# Varying a minibinder against a phage head-tail adapter protein

The target is a phage head-tail adapter protein from Burkholderiaceae.

Target sequence: MFDPSVIWAAIAAVGMLKTAQVDGVADPVQIGFETPDLLELGAQVTVAEYQMEYRAQDLPDLARGSELAIDGSRYRVRRPPRRKGDGYFMIADLEEIK

Starting binder: QSIEEQARRLLSRWVRRFFFLVLRLKRIYEESPGDESPEVLEAKRKWRDVEPVIPNFIERIRVRVNQ

Folding the sequences together gives this model.
């Protein structure tokens, strides 16, 4: 009995997620935040963009140009968000803004 | 049908990372029964935080780890 909503809550509880404050969305949202890190890949693959994995139900209207804050820094959604697998989770490419 | 296979179908990086974290925490819990180093104590605390939240998920992982 795998329930992805229960798993996501557990992931948040152990501190793996970040809180995003999305402009136009009243409640903060727990998201998976990925930063550029060449060393993590070991193969010198350039990961030039920030990314956010989120539950589609938490940010149904997130779109290119949406702005948000994570850990005191601001970001803008760079491209239309993409579905992952069956669409329960989404990926948004982010660019840092000032 | 396994929890691991279901996690792969979701294609979530964080769900997958969580599975590996839980497996590592379980291994530390079972293999370090007297270890009181700060790192092991923190891992045992995280294991206890995870266990009551998703009992069916944790139970399936326990069976796999104990094999």
């Amino acid at each position: 009995m795998f329930d992805p909503s229960v798993i996501w809550a557990a992931i948040a509880a152990v501190g793996m997620l970040k809180t995003a404050q999305v402009d136009g969305v009243a409640d903060p949202v727990q998201i998976g935040f990925e930063t550029p890190d060449l060393l993590e890949l070991g193969a010198q693959v350039t990961v030039a963009e920030y990314q956010m994995e989120y539950r589609a139900q938490d940010l149904p209207d997130l779109a290119r140009g949406s702005e948000l804050a994570i850990d005191g820094s601001r970001y803008r959604v760079r491209r239309p968000p993409r579905r992952k697998g069956d669409g329960y989770f989404m990926i948004a490419d982010l660019e840092e803004i000032k | 049908q396994s929890i691991e296979e279901q996690a792969r179908r979701l294609l979530s990086r964080w769900v997958r990372r969580f599975f590996f974290l839980v497996l590592r925490l379980k291994r530390i819990y079972e293999e370090s029964p007297g270890d009181e180093s700060p790192e092991v104590l923190e891992a045992k605390r995280k294991w206890r935080d995870v266990e009551p939240v998703i009992p069916n998920f944790i139970e399936r992982i326990r069976v796999r780890v104990n094999q």

Every structure and binding outcome here comes from computational prediction, with nothing measured experimentally.

## 1. F57L+R60Y

Both mutations lie in the binder's third helix, where F57 rests on target I7 and R60 has no consistent partner. The mutant is predicted to bind better than the start and becomes the baseline. L57 still meets I7, while Y60 reaches target F2, P4 and I7. An aromatic ring plausibly suits this nonpolar patch better than arginine, though either mutation could contribute.

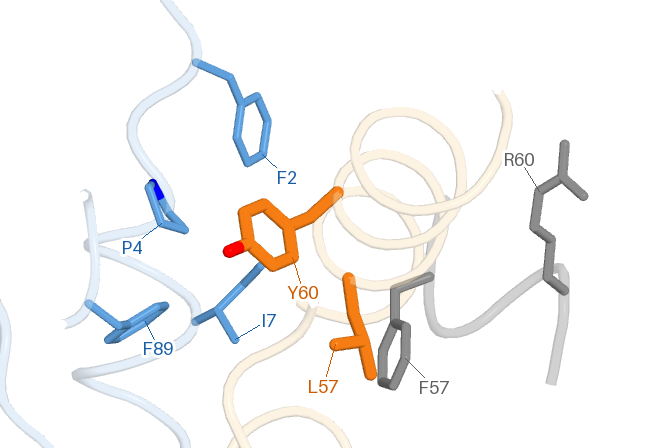
F57L+R60Y near target F2, P4, I7 and F89, with the old binder overlaid on the new pose (old side chains gray, new orange, target residues blue). Throughout, dashed lines are the polar contacts of just the one model drawn; only those that persist from model to model count as bonds in the text.

## 2. R13L

In binder helix 2, R13 forms a salt bridge with target E34 and a backbone hydrogen bond to target E53. With leucine, predicted binding is about the same, so the baseline stays. The backbone bond survives without the salt bridge, which may be dispensable because binder R17 also pairs with E34.

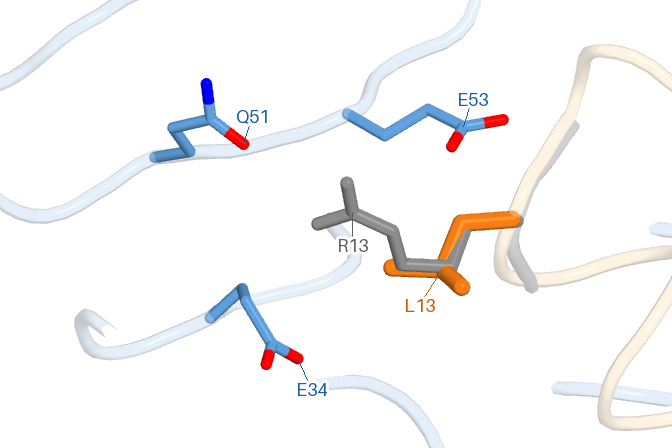
R13L beside target E34, Q51 and E53.

## 3. S12M+F18M

Binder loop residue S12 hydrogen-bonds to target E53 and touches F89, while F18, in helix 2, lies against target I7, A10, I11, V14 and M16. This mutant is predicted to bind far worse and is dropped. It cannot be placed reliably on the target, and the lost hydroxyl, the lost ring or both could be responsible.

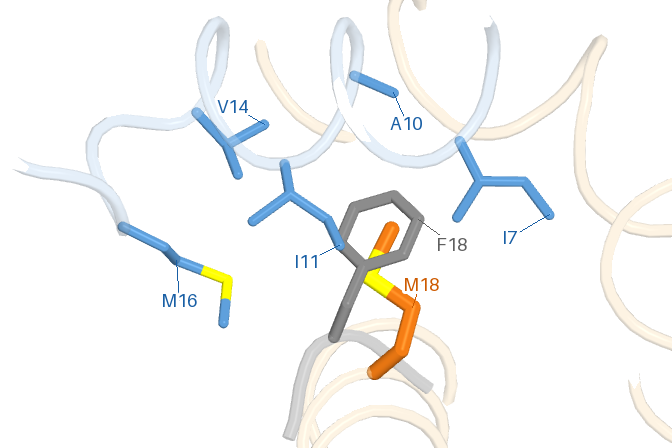
F18M overlaid on the earlier design's pose, with target I7, A10, I11, V14 and M16.

## 4. L21A

L21, a turn along the binder helix from F18, touches target V14. The alanine mutant is predicted to bind far worse, so leucine stays. No dependable binding pose emerges. Leucine may seal the edge of the hydrophobic contact around F18, a job for which alanine is too short.

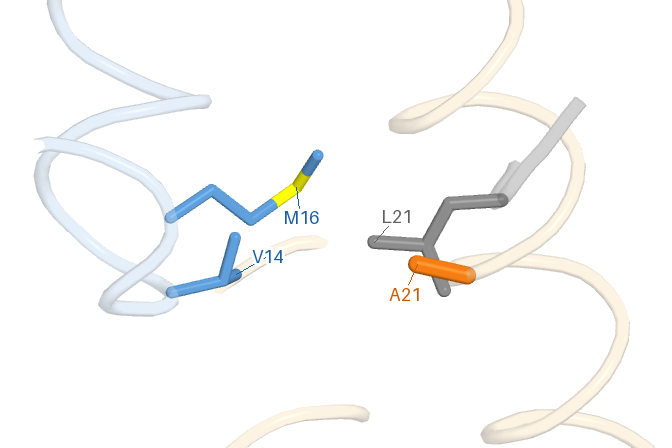
L21A with target V14 and M16.

## 5. V15I

V15, in binder helix 2, sits against target F89. Adding a carbon leaves predicted binding essentially unchanged, and valine is retained. Isoleucine touches target I7 as well as F89, so there seems to be room for it but little to gain.

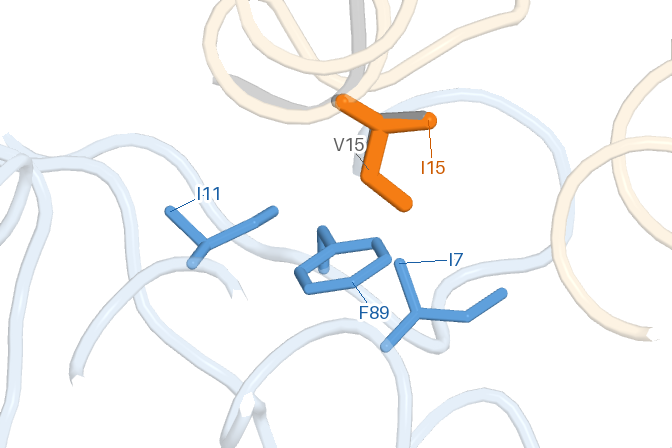
V15I among target I7, I11 and F89.

## 6. F18I

Here binder F18 changes alone, giving up the ring that spans target I7, A10, I11, V14 and M16. The mutant is predicted to bind far worse and is set aside. Isoleucine keeps A10, I11 and M16 but misses I7 and V14. A compact, branched side chain probably cannot cover so broad a surface.

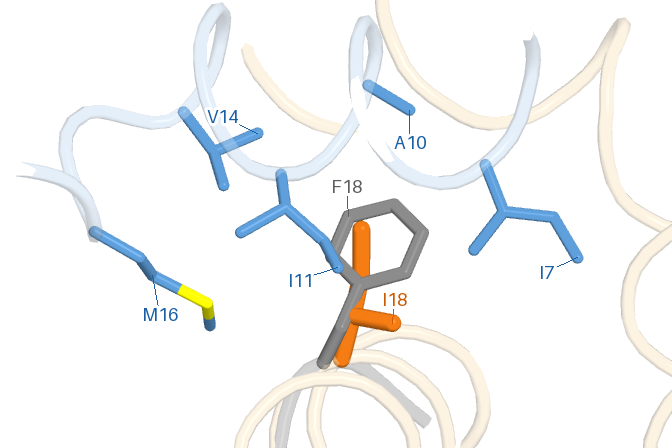
F18I against target I7, A10, I11, V14 and M16.

## 7. L21I

Binder L21, which contacts target V14, is exchanged for its isomer. The result is predicted to bind far worse, leaving the baseline in place. Its position on the target is too uncertain to read contacts from. Since size is conserved, shape is the likely issue: isoleucine branches closer to the backbone and is less comfortable in a helix.

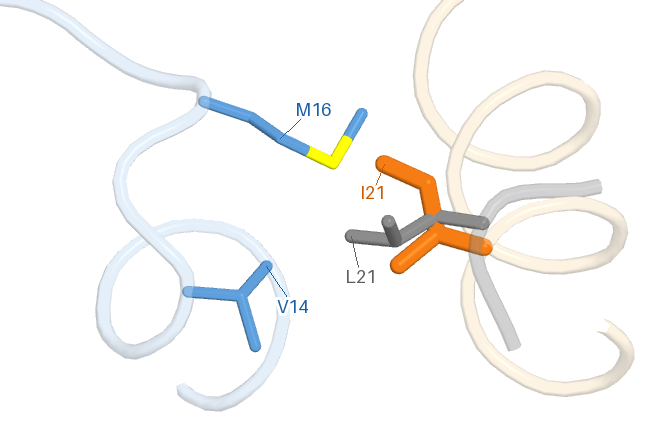
L21I next to target V14 and M16.

## 8. N56E

N56, in binder helix 3, leans on target V6. The glutamate mutant is predicted to bind about as well as the baseline and is not carried forward. It keeps V6 and adds target F2, but neither offers a partner for its charge, which may be why nothing is gained.

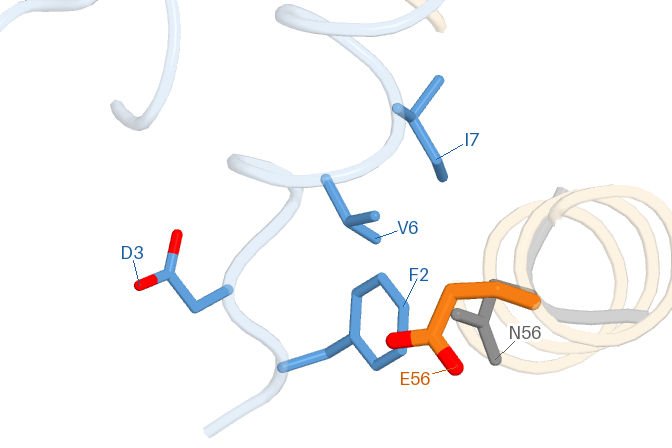
N56E near target F2, D3, V6 and I7.

## 9. L11E

L11, in the binder loop before helix 2, only grazes target K84. With glutamate the design is predicted to bind better, and it becomes the baseline. E11 makes a backbone hydrogen bond to K84 and also bonds to the backbone of target G85, while binder R8 gives up its bond to K84. A polar side chain seems to use this target loop better than a loosely placed leucine does.

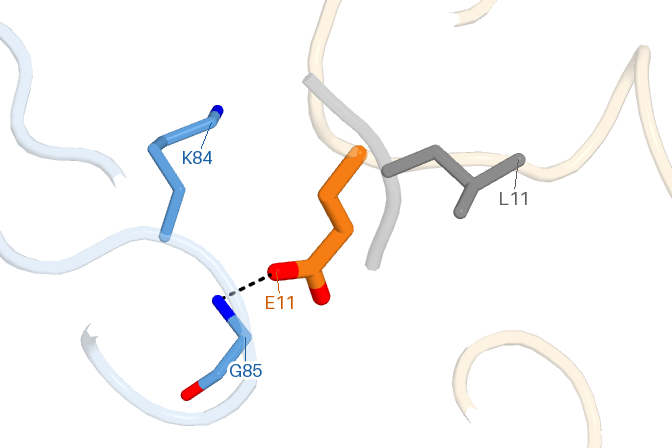
L11E beside target K84 and G85.

## 10. Y60A

In the current baseline, binder Y60 covers target F2, P4, I7 and F89. Trimmed to alanine, the design is predicted to bind far worse, so tyrosine remains. A60 makes no lasting contact, and binder I3, Q6 and A7 now meet target F2, apparently without compensating. This single mutation shows that the tyrosine matters in its own right.

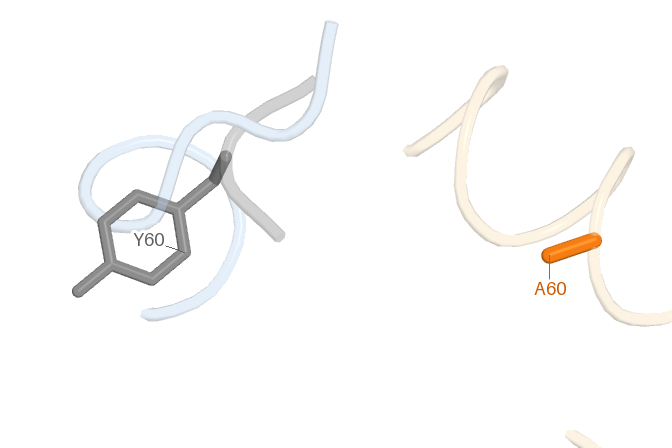
Y60A, with the old binder superimposed on the new pose.

## 11. F18H

Histidine puts a smaller, polar ring where binder F18 meets target I7, A10, I11, V14 and M16. This mutant is predicted to bind far worse and is discarded. The modelling gives no trustworthy pose. Aromaticity alone appears insufficient, perhaps because histidine's nitrogens are costly to bury among nonpolar side chains.

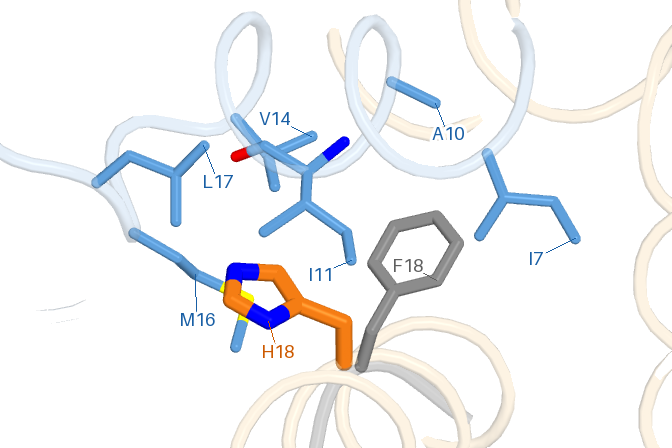
F18H placed on the earlier design's pose, with target I7, A10, I11, V14, M16 and L17.

## 12. K46F+Y60R

In binder helix 3, K46 touches target V14, and Y60 contacts target F2, P4, I7 and F89. The double mutant is predicted to bind far worse, and neither mutation is kept. The binder shifts, with F46 still on V14 and R60 finding no regular partner. Given Y60A, losing tyrosine is the likely cause, though K46F is untested alone.

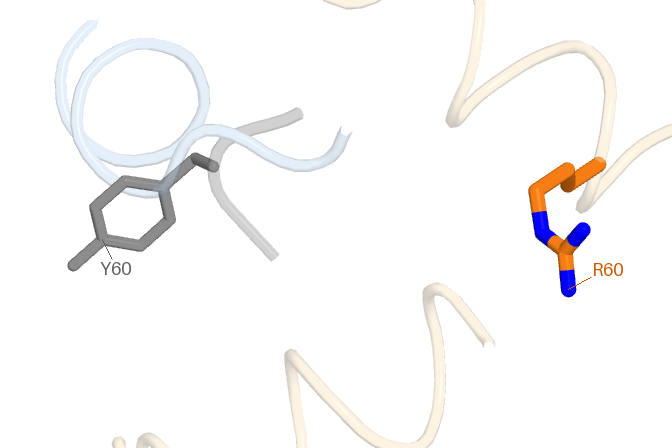
Y60R, with the old binder aligned to the new pose.

## 13. S12R+R64H

Binder S12 bonds to target E53 and touches F89; R64, in binder helix 3, lies on target G85 and D86 and forms a salt bridge with D86. Changing both gives a design predicted to bind worse, so the baseline holds. R12 meets target K84 instead, and H64 only brushes D86. The bonds from binder E11 to target G85 and binder R13 to target E53 also disappear. Disruption around the loop could explain the decline, but the two mutations cannot be separated.

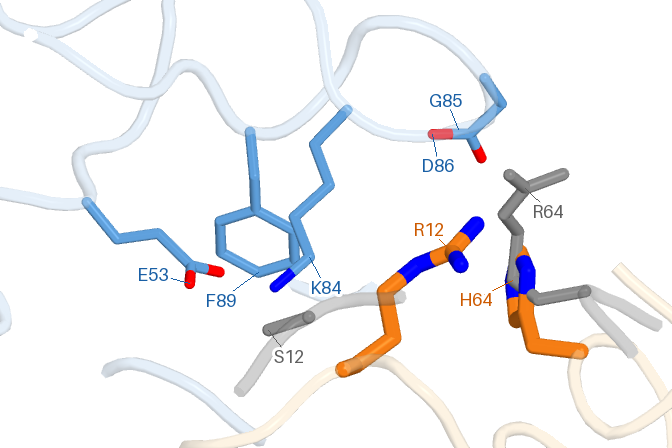
S12R+R64H with target E53, K84, G85, D86 and F89.

## 14. R17F+L57F

Binder R17, in helix 2, pairs with target E34, and binder L57 touches target I7. With phenylalanine at both positions, the mutant is predicted to bind far worse and is dropped. F17 merely skims target M16 and E34, while F57 keeps I7. The lost salt bridge is a reasonable suspect, although extra bulk at 57 may also unsettle helix 3.

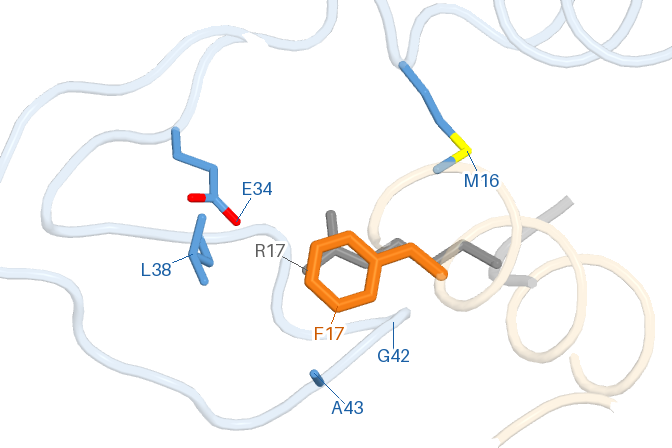
R17F near target M16, E34 and L38.

## 15. F18L

Leucine now replaces the binder ring lying across target I7, A10, I11, V14 and M16. It is predicted to bind worse, and F18 stays. Of those partners, leucine retains only I11. The penalty is milder than with isoleucine, which the contacts do not explain, but the substitutions here all suggest a need for a broad, nonpolar face.

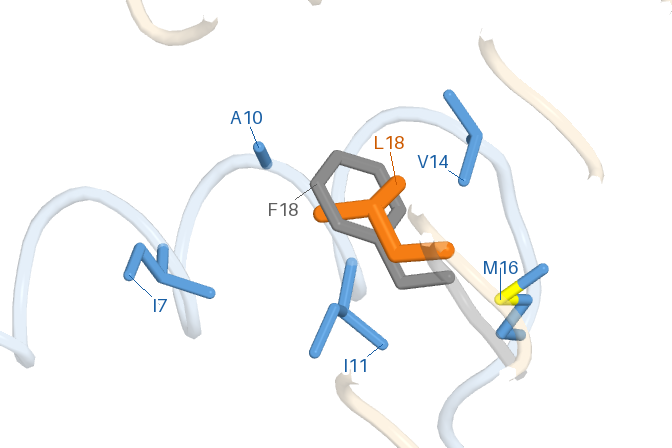
F18L alongside target I7, A10, I11, V14 and M16.

## 16. N56M+R64Y

On binder helix 3, N56 touches target V6, while R64 contacts target G85 and pairs with D86. Predicted binding hardly moves, so the baseline is unchanged. M56 reaches target F2 and I7, and Y64 meets target F2, D86 and Y88, hydrogen-bonding to the last. These gains may simply offset the contacts given up.

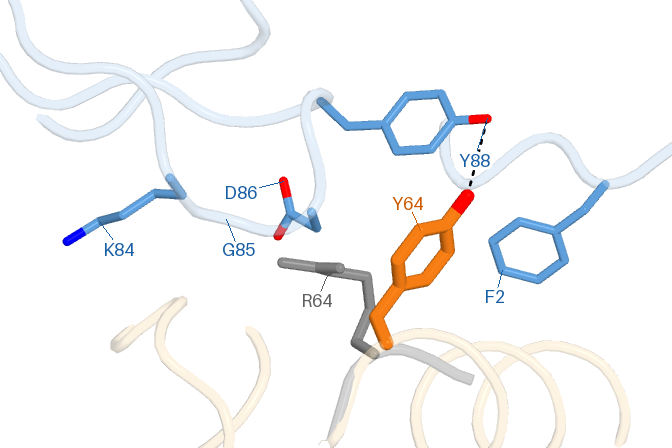
R64Y among target F2, K84, G85, D86 and Y88.

## 17. W14Y

W14, in binder helix 2, nestles against target W8, M16, G32, F33 and E53. The tyrosine mutant is predicted to bind worse and is not adopted. Y14 hydrogen-bonds to target E34 and the backbone of F33, but both it and binder L21 lose target M16. The new polar bonds apparently cannot replace the packing of the larger indole ring.

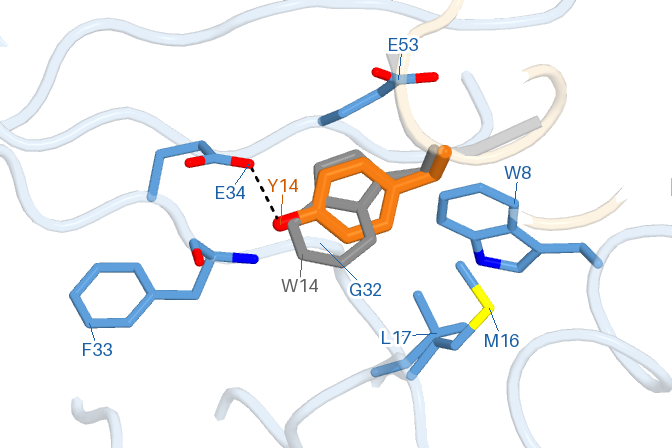
W14Y with target W8, M16, L17, G32, F33, E34 and E53.

## 18. R64I

Binder R64 now changes alone, removing the side chain that touches target G85 and forms a salt bridge with D86. The mutant is predicted to bind better and becomes the baseline. I64 simply rests on D86, and binder N56 loses target V6, so the contacts do not account for the gain. One possibility is that an exposed salt bridge returns little for the cost of immobilizing arginine.

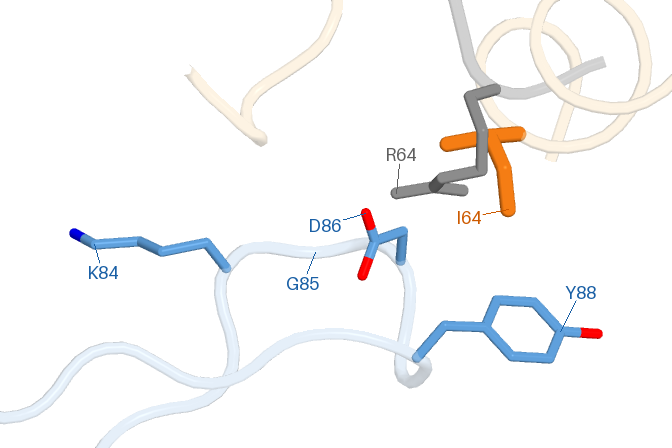
R64I beside target K84, G85, D86 and Y88.

## What the target wants from a binder

The best design carries L11E+F57L+R60Y+R64I and is predicted to bind far better than the start, with a confidently modelled interface.

Final binder: QSIEEQARRLESRWVRRFFFLVLRLKRIYEESPGDESPEVLEAKRKWRDVEPVIPNLIEYIRVIVNQ

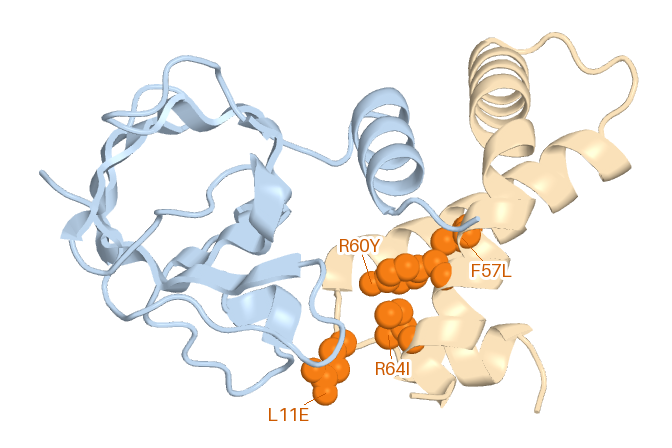
The whole final complex, with the target pale blue, the binder pale orange and side chains that differ from the start as orange spheres.

The predictions favor large, well-fitted side chains over the target's nonpolar N-terminal region. Binder F18 spans target I7, A10, I11, V14 and M16, flanked by binder W14 against target W8 and the nearby strands, and by binder L21 against target V14. From helix 3, Y60 covers target F2, P4, I7 and F89, and in the final model it also hydrogen-bonds to target D86.

Around this core, the favored design uses binder E11 to bond to the target backbone at G85, and has isoleucine in place of arginine at 64. It also keeps binder S12 on target E53 and binder R17 on target E34, although the case for these two rests on double mutants. Binder positions 13, 15 and 56 tolerate the substitutions tried.

The predictions argue against smaller side chains at binder positions 14, 18, 21 and 60, a polar ring at 18, and even a change of branching at 21. Extra hydrogen bonds or salt bridges do not reliably improve predicted binding, so hydrophobic fit comes first: tryptophan at 14, phenylalanine at 18, leucine at 21 and tyrosine at 60.